A nanobody against the fruiting body protein SC14

The target was SC14, a fruiting body protein of the fungus Schizophyllum commune. The site combined a helical surface, a neighbouring strand and the surrounding loops, and it presented aromatic rings among charged and polar side chains.

Target sequence: SPAGDISEVAVDADASELLVDPRAELPVAPRASFFIDARQDTNGTSQDEIDQWLTAHNDERAQHGPVPLVWNQDLQNAAMSWASRCVYKHNRGGQNIAARYNTRANFPREIDRAVGQWNNERGEYNATTFKGAGHWTQVVWKHSRNLGCAAYSCPQGTLGKKPGDKWKSLWYYVCNYDPKGNVVPASKYYPSNVQP

Starting nanobody sequence: QLQLVESGGGLVQAGGSMRLSCAASGSIINSLMGWHRQAPGKQRELVAAIQDEAAVYDDSVKGRFTISRDNTKNTVYLQMNSLKVEDTAVYYCARISPGDNPSNDYWGQGTQVTVSS

Backbone model:
């Protein structure tokens, strides 16, 4: 299962979220998509957004050896489908998630900062135990070739925040990678896929 | 793993001030960071949280406490002014996970703040 591959990413998206509500994964609310562009079927993900996602990943990858990721529409469509449910957990292997909040209503998405959250983990990585920095290891995973991501504006009361909270803009960021990274057993796969 | 270490707690008279610091072992530059507190026999409660320049506060401390961060030092601060006896608690620094599960948060060990009347 994809969830097992993500368990090595010592982050908030573990299987415990899946045990909380057996019906949380049932009927996916219909997308609140208003008009779907036939080219993208991603609720308006623009080429500028795609370029931001790619640049944020590939600038980091260039510092650590792997070839650039290329965009993949199927991964993007899956990322948007998941992000639009506004449930903060992984639903597959080869996935990074983040949420960002602001006290201003209608605050714009922050793709660079979301990827920055993942890359800031770089200093937590232990190259002997292969622990730490699980978002960053996926970003720089040498064998990963394809990227598809979504940024979705979620309503108040989602992403772990209560409806009365003072956070007024809630953004969910989901990236899918193929081939997936963070493959176990770590001693077999991390040395060739993660160059500090 | 990220480690968070609080300092600056101690004994202070009501009406006084105190600044707590939380040193992180790695970058916190884009993270949601927070201060929580737990008084004896009470549940741990959020006091303040900050992401980038945006900060939120529990109503009981608004106007008296200020959360801030210094990203170059990987440190989060809580400036506490006009302290009251009911502010007595162990204060914990956290990198807050966005999900519903608080077990995914990273926590410091806590620092005791005691406000005497």
């Amino acid at each position: 299962s994809p969830a097992g591959d993500i368990s090595e990413v010592a982050v908030d998206a573990d299987a415990s979220e899946l045990l909380v509500d057996p019906r949380a994964e049932l009927p996916v609310a219909p997308r609140a998509s208003f008009f779907i562009d036939a080219r993208q079927d991603t609720n308006g993900t623009s080429q500028d957004e795609i370029d931001q996602w790619l640049t944020a990943h590939n600038d980091e990858r260039a510092q650590h050896g792997p070839v650039p990721l290329v965009w993949n529409q199927d991964l993007q469509n899956a990322a948007m489908s998941w992000a639009s449910r506004c449930v903060y957990k992984h639903n597959r292997g080869g996935q990074n998630i983040a949420a960002r909040y602001n006290t201003r209503a209608n605050f714009p998405r922050e793709i660079d900062r979301a990827v920055g959250q993942w890359n800031n983990e770089r200093g937590e990585y232990n190259a002997t135990t292969f622990k730490g920095a699980g978002h960053w290891t996926q970003v720089v995973w040498k064998h990963s070739r394809n990227l598809g991501c979504a940024a979705y504006s979620c309503p108040q009361g989602t992403l772990g925040k209560k409806p009365g909270d003072k956070w007024k803009s809630l953004w969910y960021y989901v990236c899918n990678y193929d081939p997936k990274g963070n493959v176990v057993p770590a001693s077999k796969y991390y040395p060739s896929n993660v160059q500090p | 793993q990220l480690q968070l270490v609080e300092s600056g707690g101690g004994l202070v008279q009501a009406g006084g001030s105190m600044r707590l610091s939380c040193a992180a072992s790695g970058s916190i530059i884009n993270s949601l960071m927070g201060w929580h507190r737990q008084a004896p026999g009470k549940q741990r409660e959020l006091v303040a949280a900050i992401q980038d320049e945006a900060a939120v506060y529990d109503d009981s401390v608004k106007g008296r406490f200020t959360i801030s961060r210094d990203n170059t030092k990987n440190t989060v601060y809580l400036q506490m002014n006009s302290l009251k006896v009911e502010d007595t608690a162990v204060y914990y620094c956290a990198r807050i996970s966005p999900g519903d599960n608080p077990s995914n948060d990273y926590w410091g060990q806590g620092t005791q703040v005691t406000v005497s009347s």

Every structure and binding effect described here is a computational prediction, not a measurement. Residues are numbered sequentially along each chain rather than by an antibody scheme.

In the starting model, the binder's CDR1 lay against target Arg113, Gln117 and Asn120, while Asp52 in CDR2 formed salt bridges with target Arg100 and Arg113. Binder Leu32 and Val56 met target Trp167, and Pro98 in CDR3 rested among target Tyr88, Ala99 and Tyr101. Each trial altered the best design so far, called the baseline, and was judged against it.

The first trial, I29L in CDR1, left the nanobody predicted to bind much as before. Binder Ile29 had only grazed target Asn120, whereas the leucine formed a backbone hydrogen bond to it, and new contacts appeared at the binder's N-terminus and in CDR3. These additions brought no evident benefit, and the swap was not kept.

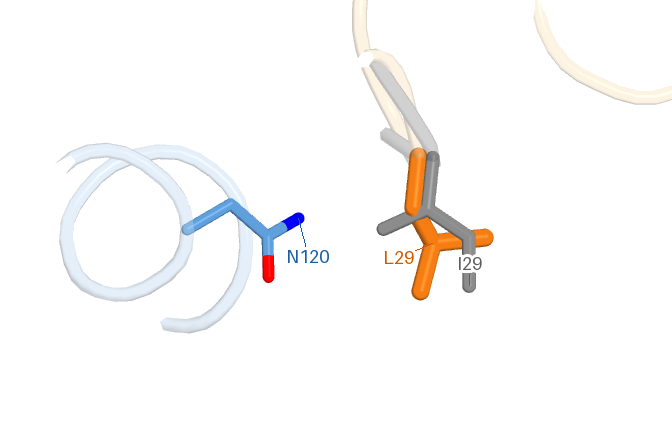
The I29L swap beside target Asn120, with the old side chain in gray, the new one in orange and the target in blue. Throughout, dashed lines are the polar contacts of just the one model drawn; the description keeps to bonds found in a majority of the models.

The E53D variant, altered in CDR2, looked like neither a better nor a worse binder in the model. The glutamate had scarcely reached target Arg113, and the shorter aspartate had no steady partner in a shifted pose. There was probably little to lose by shortening so marginal a side chain, and the baseline stood.

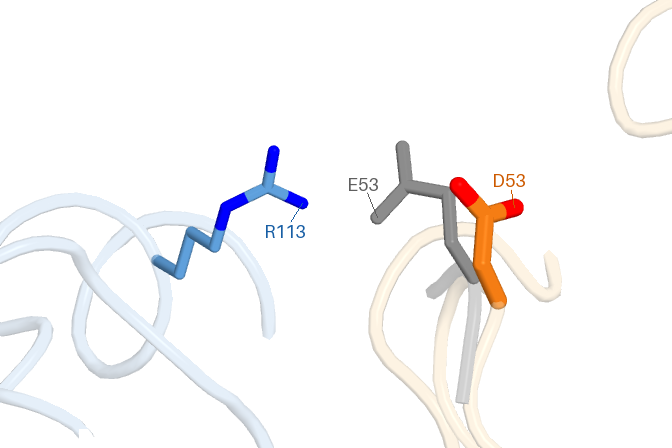
The E53D swap near target Arg113.

The next trial paired N30Y in CDR1 with P98F in CDR3, and the computed verdict was beneficial. Binder Tyr30 lost the asparagine's backbone hydrogen bond to target Arg100 but covered Gly116 as well as Arg113 and Gln117. Glycine leaves an open patch on a helix, which a flat ring may cover well. Binder Phe98 kept the proline's three packing partners but lost a backbone hydrogen bond to target Gly160, and the pose shifted. This trial could not apportion the credit, and both swaps entered the baseline.

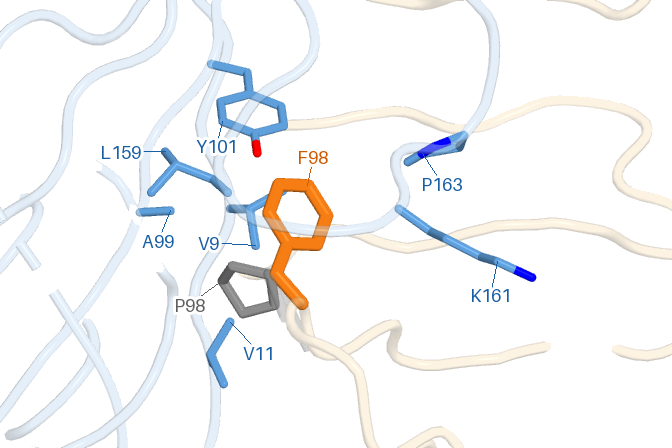
The P98F swap, with target residues including Ala99, Tyr101, Leu159 and Lys161.

S97A in CDR3 made no appreciable difference to predicted binding. In this baseline, binder Ser97 had no steady contact, while the alanine made a backbone hydrogen bond to target Lys161. The pose moved, and binder Glu53 gained a salt bridge to target Arg113. The contacts did not explain why these gains counted for so little, and serine stayed.

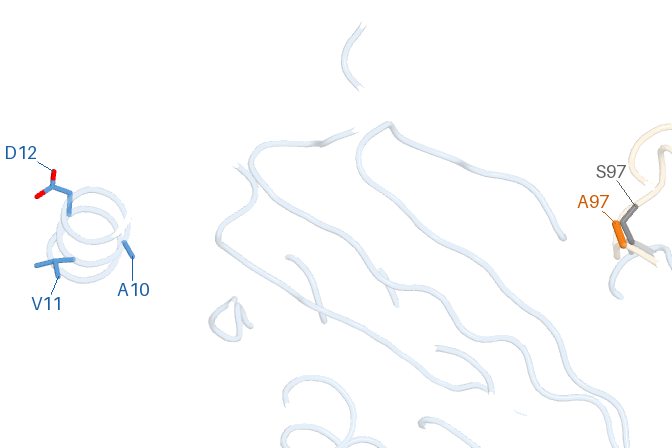
The S97A swap near target Ala10, Val11 and Asp12.

The V56L variant in CDR2 was modelled as a slightly worse binder than the baseline. Valine had touched both target Lys166 and Trp167, but leucine kept only the tryptophan. As the pose shifted, binder Leu32 also lost Trp167, although it gained target Tyr101. The longer side chain may have fitted this spot less neatly, and valine was retained.

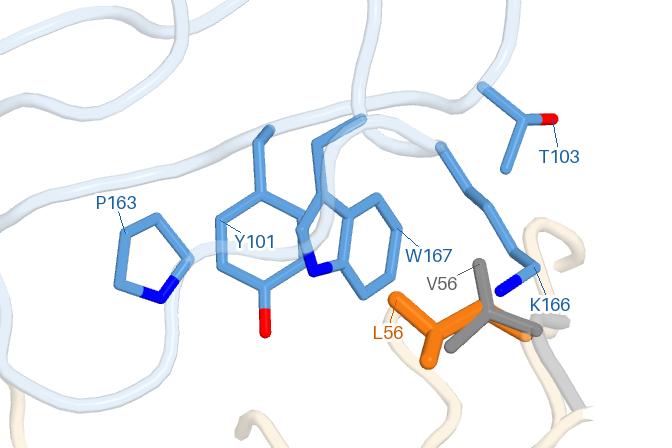
The V56L swap, with target residues including Pro163, Lys166 and Trp167.

For I96L in CDR3, the predicted effect was slightly beneficial. Binder Ile96 had rested on target Pro163, whereas the leucine had no steady target contact, and binder Leu32 and Ala49 also left that proline in the altered pose. These losses offered no clear reason for the improvement. Leu96 was carried forward.

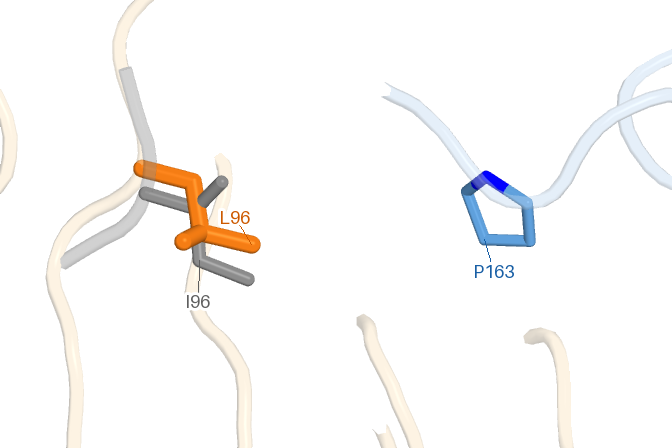
The I96L swap beside target Pro163.

V56D in CDR2 was predicted to make the nanobody bind far worse. Valine had nestled against target Pro163, Lys166 and Trp167, but with aspartate the binder could not be placed reliably, so no new contacts could be assigned. A likely cause was the cost of stripping water from a carboxylate against a largely nonpolar surface, even with a lysine nearby. The swap was discarded.

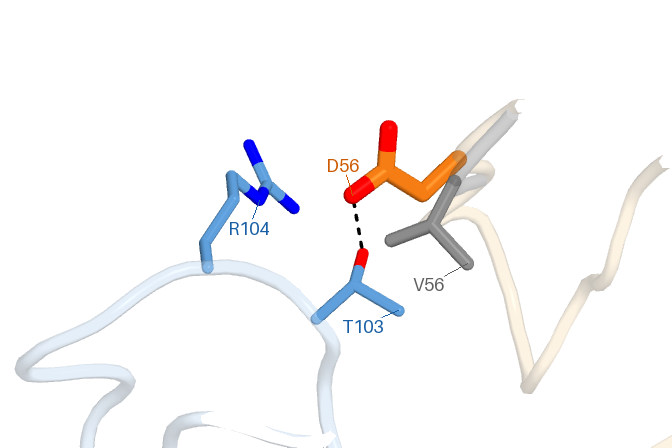
The V56D swap near target Thr103 and Arg104, with the old binder laid onto the new pose.

I29L in CDR1 was then tried on the current baseline, and the variant looked like a slightly better binder in the model. Both residues made the same backbone hydrogen bond to target Asn120, so the contacts did not explain the gain. Since the swap had been neutral in the starting design, its small effect may have depended on the intervening changes. Leu29 joined the baseline.

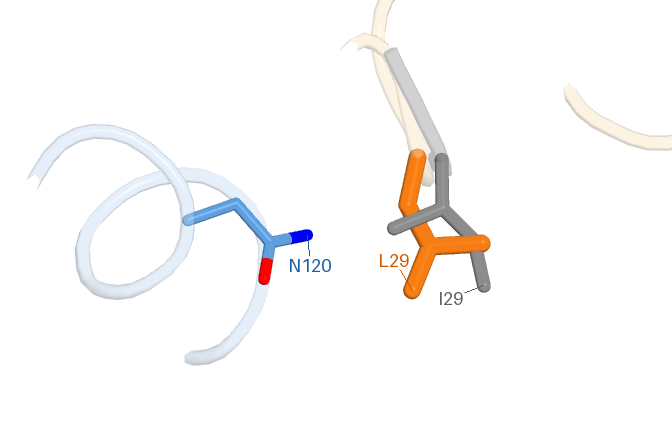
The I29L swap next to target Asn120.

F98M in CDR3 was computed to be inconsequential. Methionine lay against target Tyr88, Ala99 and Tyr101 just as phenylalanine had, which suggested that this patch did not require an aromatic partner. The baseline kept Phe98.

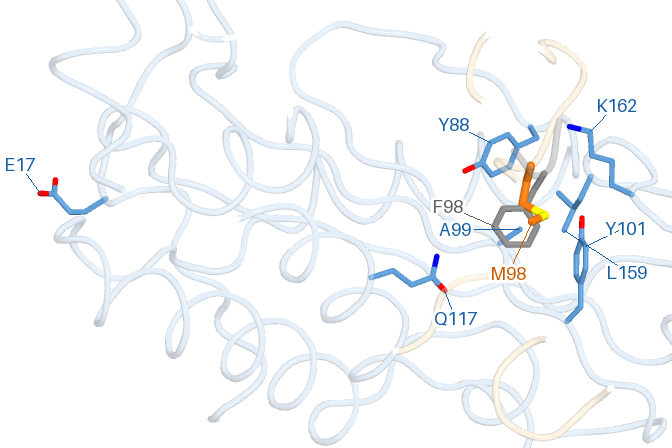
The F98M swap, with target residues including Tyr88, Ala99 and Tyr101.

Y30L in CDR1 weakened predicted binding. Like tyrosine in this baseline, leucine made a backbone hydrogen bond to target Arg100 and touched Arg113, Gly116 and Gln117. The pose shifted, however, and binder Phe98 lost target Tyr101. A branched aliphatic group probably covered the helix less well than a broad ring, despite having the same neighbours. Tyr30 remained.

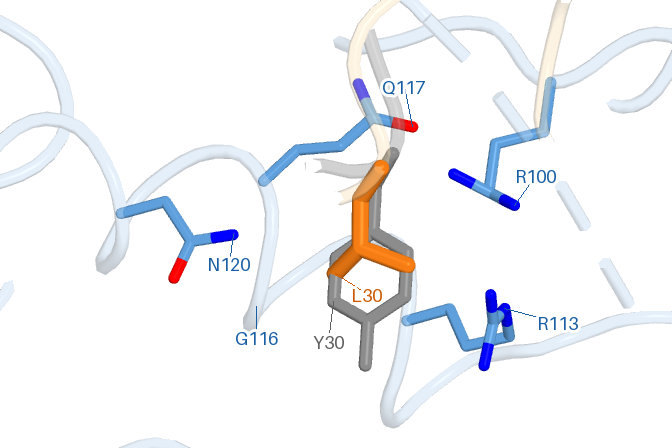
The Y30L swap among target Arg100, Arg113, Gly116, Gln117 and Asn120.

The S97K variant in CDR3 appeared no better and no worse than the baseline in predicted binding. Serine had only brushed target Tyr88, while lysine reached target Glu121 to form a salt bridge. Meanwhile, binder Gln51 and Tyr57 lost hydrogen bonds to target Gln117 and Lys166, respectively. Those losses, or the cost of desolvating the charges, may have offset the new pairing, and the swap was set aside.

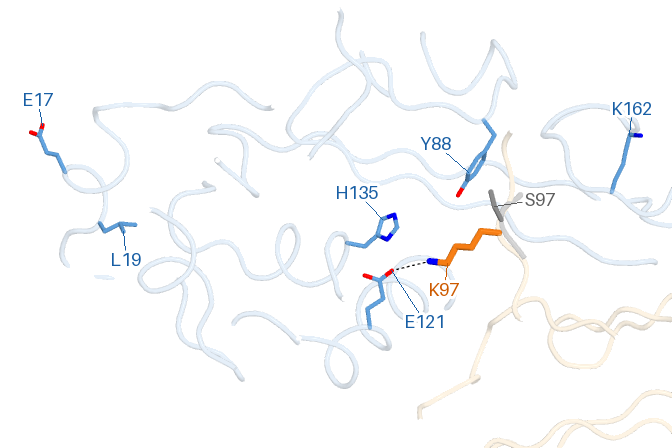
The S97K swap, with target residues including Tyr88 and Glu121.

F98P returned the original residue to this CDR3 position, and the computed verdict was beneficial. Proline met the same target Tyr88, Ala99 and Tyr101, but in a shifted pose binder Leu32 gained target Tyr101 and binder Asp52 settled against target Arg113. The hydrogen bonds lost in the previous trial were lost here too. Proline's compact, rigid ring may have shaped the loop better than either phenylalanine or methionine. The result also pointed to N30Y as the source of the earlier joint gain, although that swap was never tried alone. Pro98 was adopted.

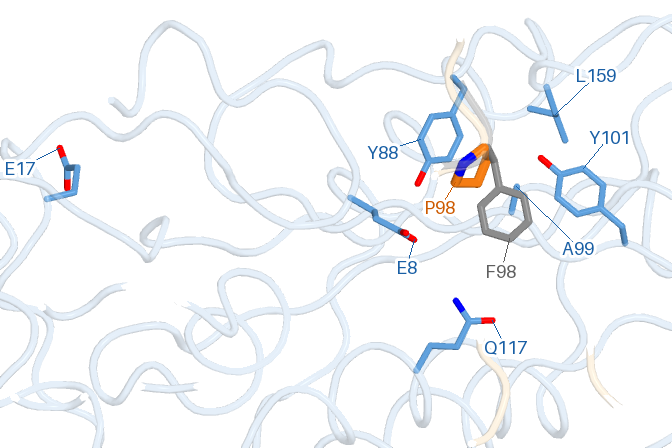
The F98P swap, with target residues including Tyr88, Ala99, Tyr101 and Leu159.

With N104L in CDR3, the nanobody was expected to bind about as well as before. Asparagine had lacked a steady partner, and leucine touched target Ala15. This small contact outside the main site apparently added little, and the baseline was unchanged.

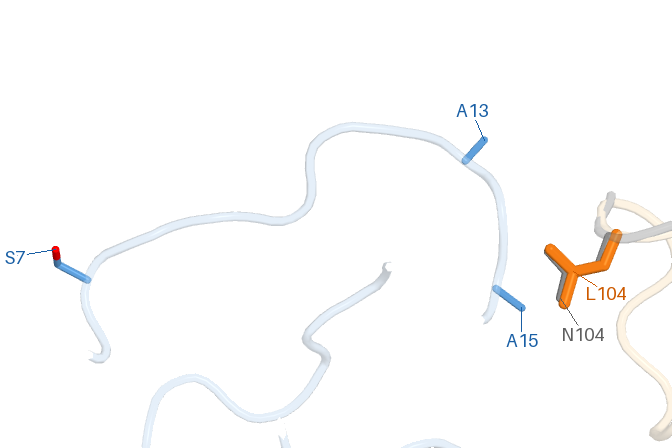
The N104L swap near target Ser7, Ala13 and Ala15.

The A49W variant in CDR2 looked like a worse binder in the model. Alanine had hardly reached target Trp167, whereas tryptophan pressed against both Trp167 and Lys161. At the same time, binder Leu32 lost target Trp167 and binder Pro98 lost target Tyr101. The bulky ring seemed to have won its contacts at the expense of more useful ones, and alanine was kept.

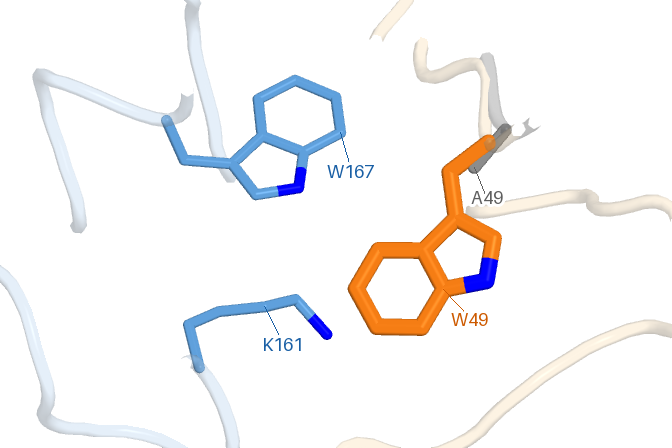
The A49W swap beside target Lys161 and Trp167.

The best design overall was the baseline established by F98P. It differed from the start by I29L, N30Y and I96L, and was predicted to bind far better, with a confidently modelled interface.

Final nanobody sequence: QLQLVESGGGLVQAGGSMRLSCAASGSILYSLMGWHRQAPGKQRELVAAIQDEAAVYDDSVKGRFTISRDNTKNTVYLQMNSLKVEDTAVYYCARLSPGDNPSNDYWGQGTQVTVSS

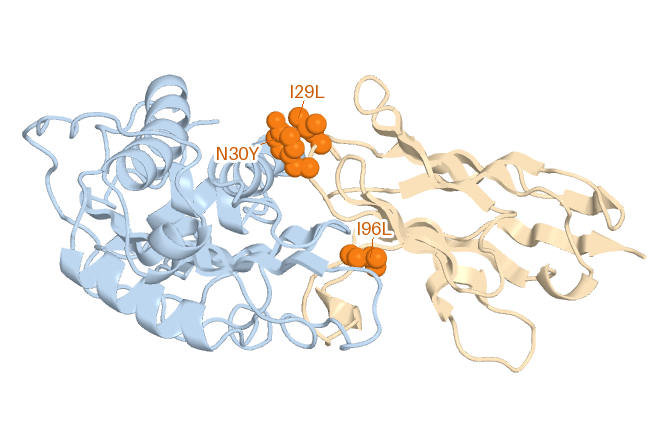
The whole final complex, with the target in pale blue, the binder in pale orange and the side chains changed by I29L, N30Y and I96L as orange spheres.

Taken together, the predictions favored an aromatic ring at binder position 30 over target Arg113, Gly116 and Gln117, a proline at 98 against target Tyr88, Ala99 and Tyr101, and a compact nonpolar residue at 56 beside target Trp167. Binder Leu32 spanned target Tyr101 and Trp167, while salt bridges joined binder Asp52 to target Arg100 and Arg113 and binder Arg95 to target Glu124, though no swap tested these positions. Leucines at binder positions 29 and 96 gave slight, unexplained gains, and extra contacts from 97 or 104 gave none. The changes to avoid, by these predictions, were leucine in place of the ring at 30, great bulk at 49, a longer side chain at 56 and, above all, a negative charge there.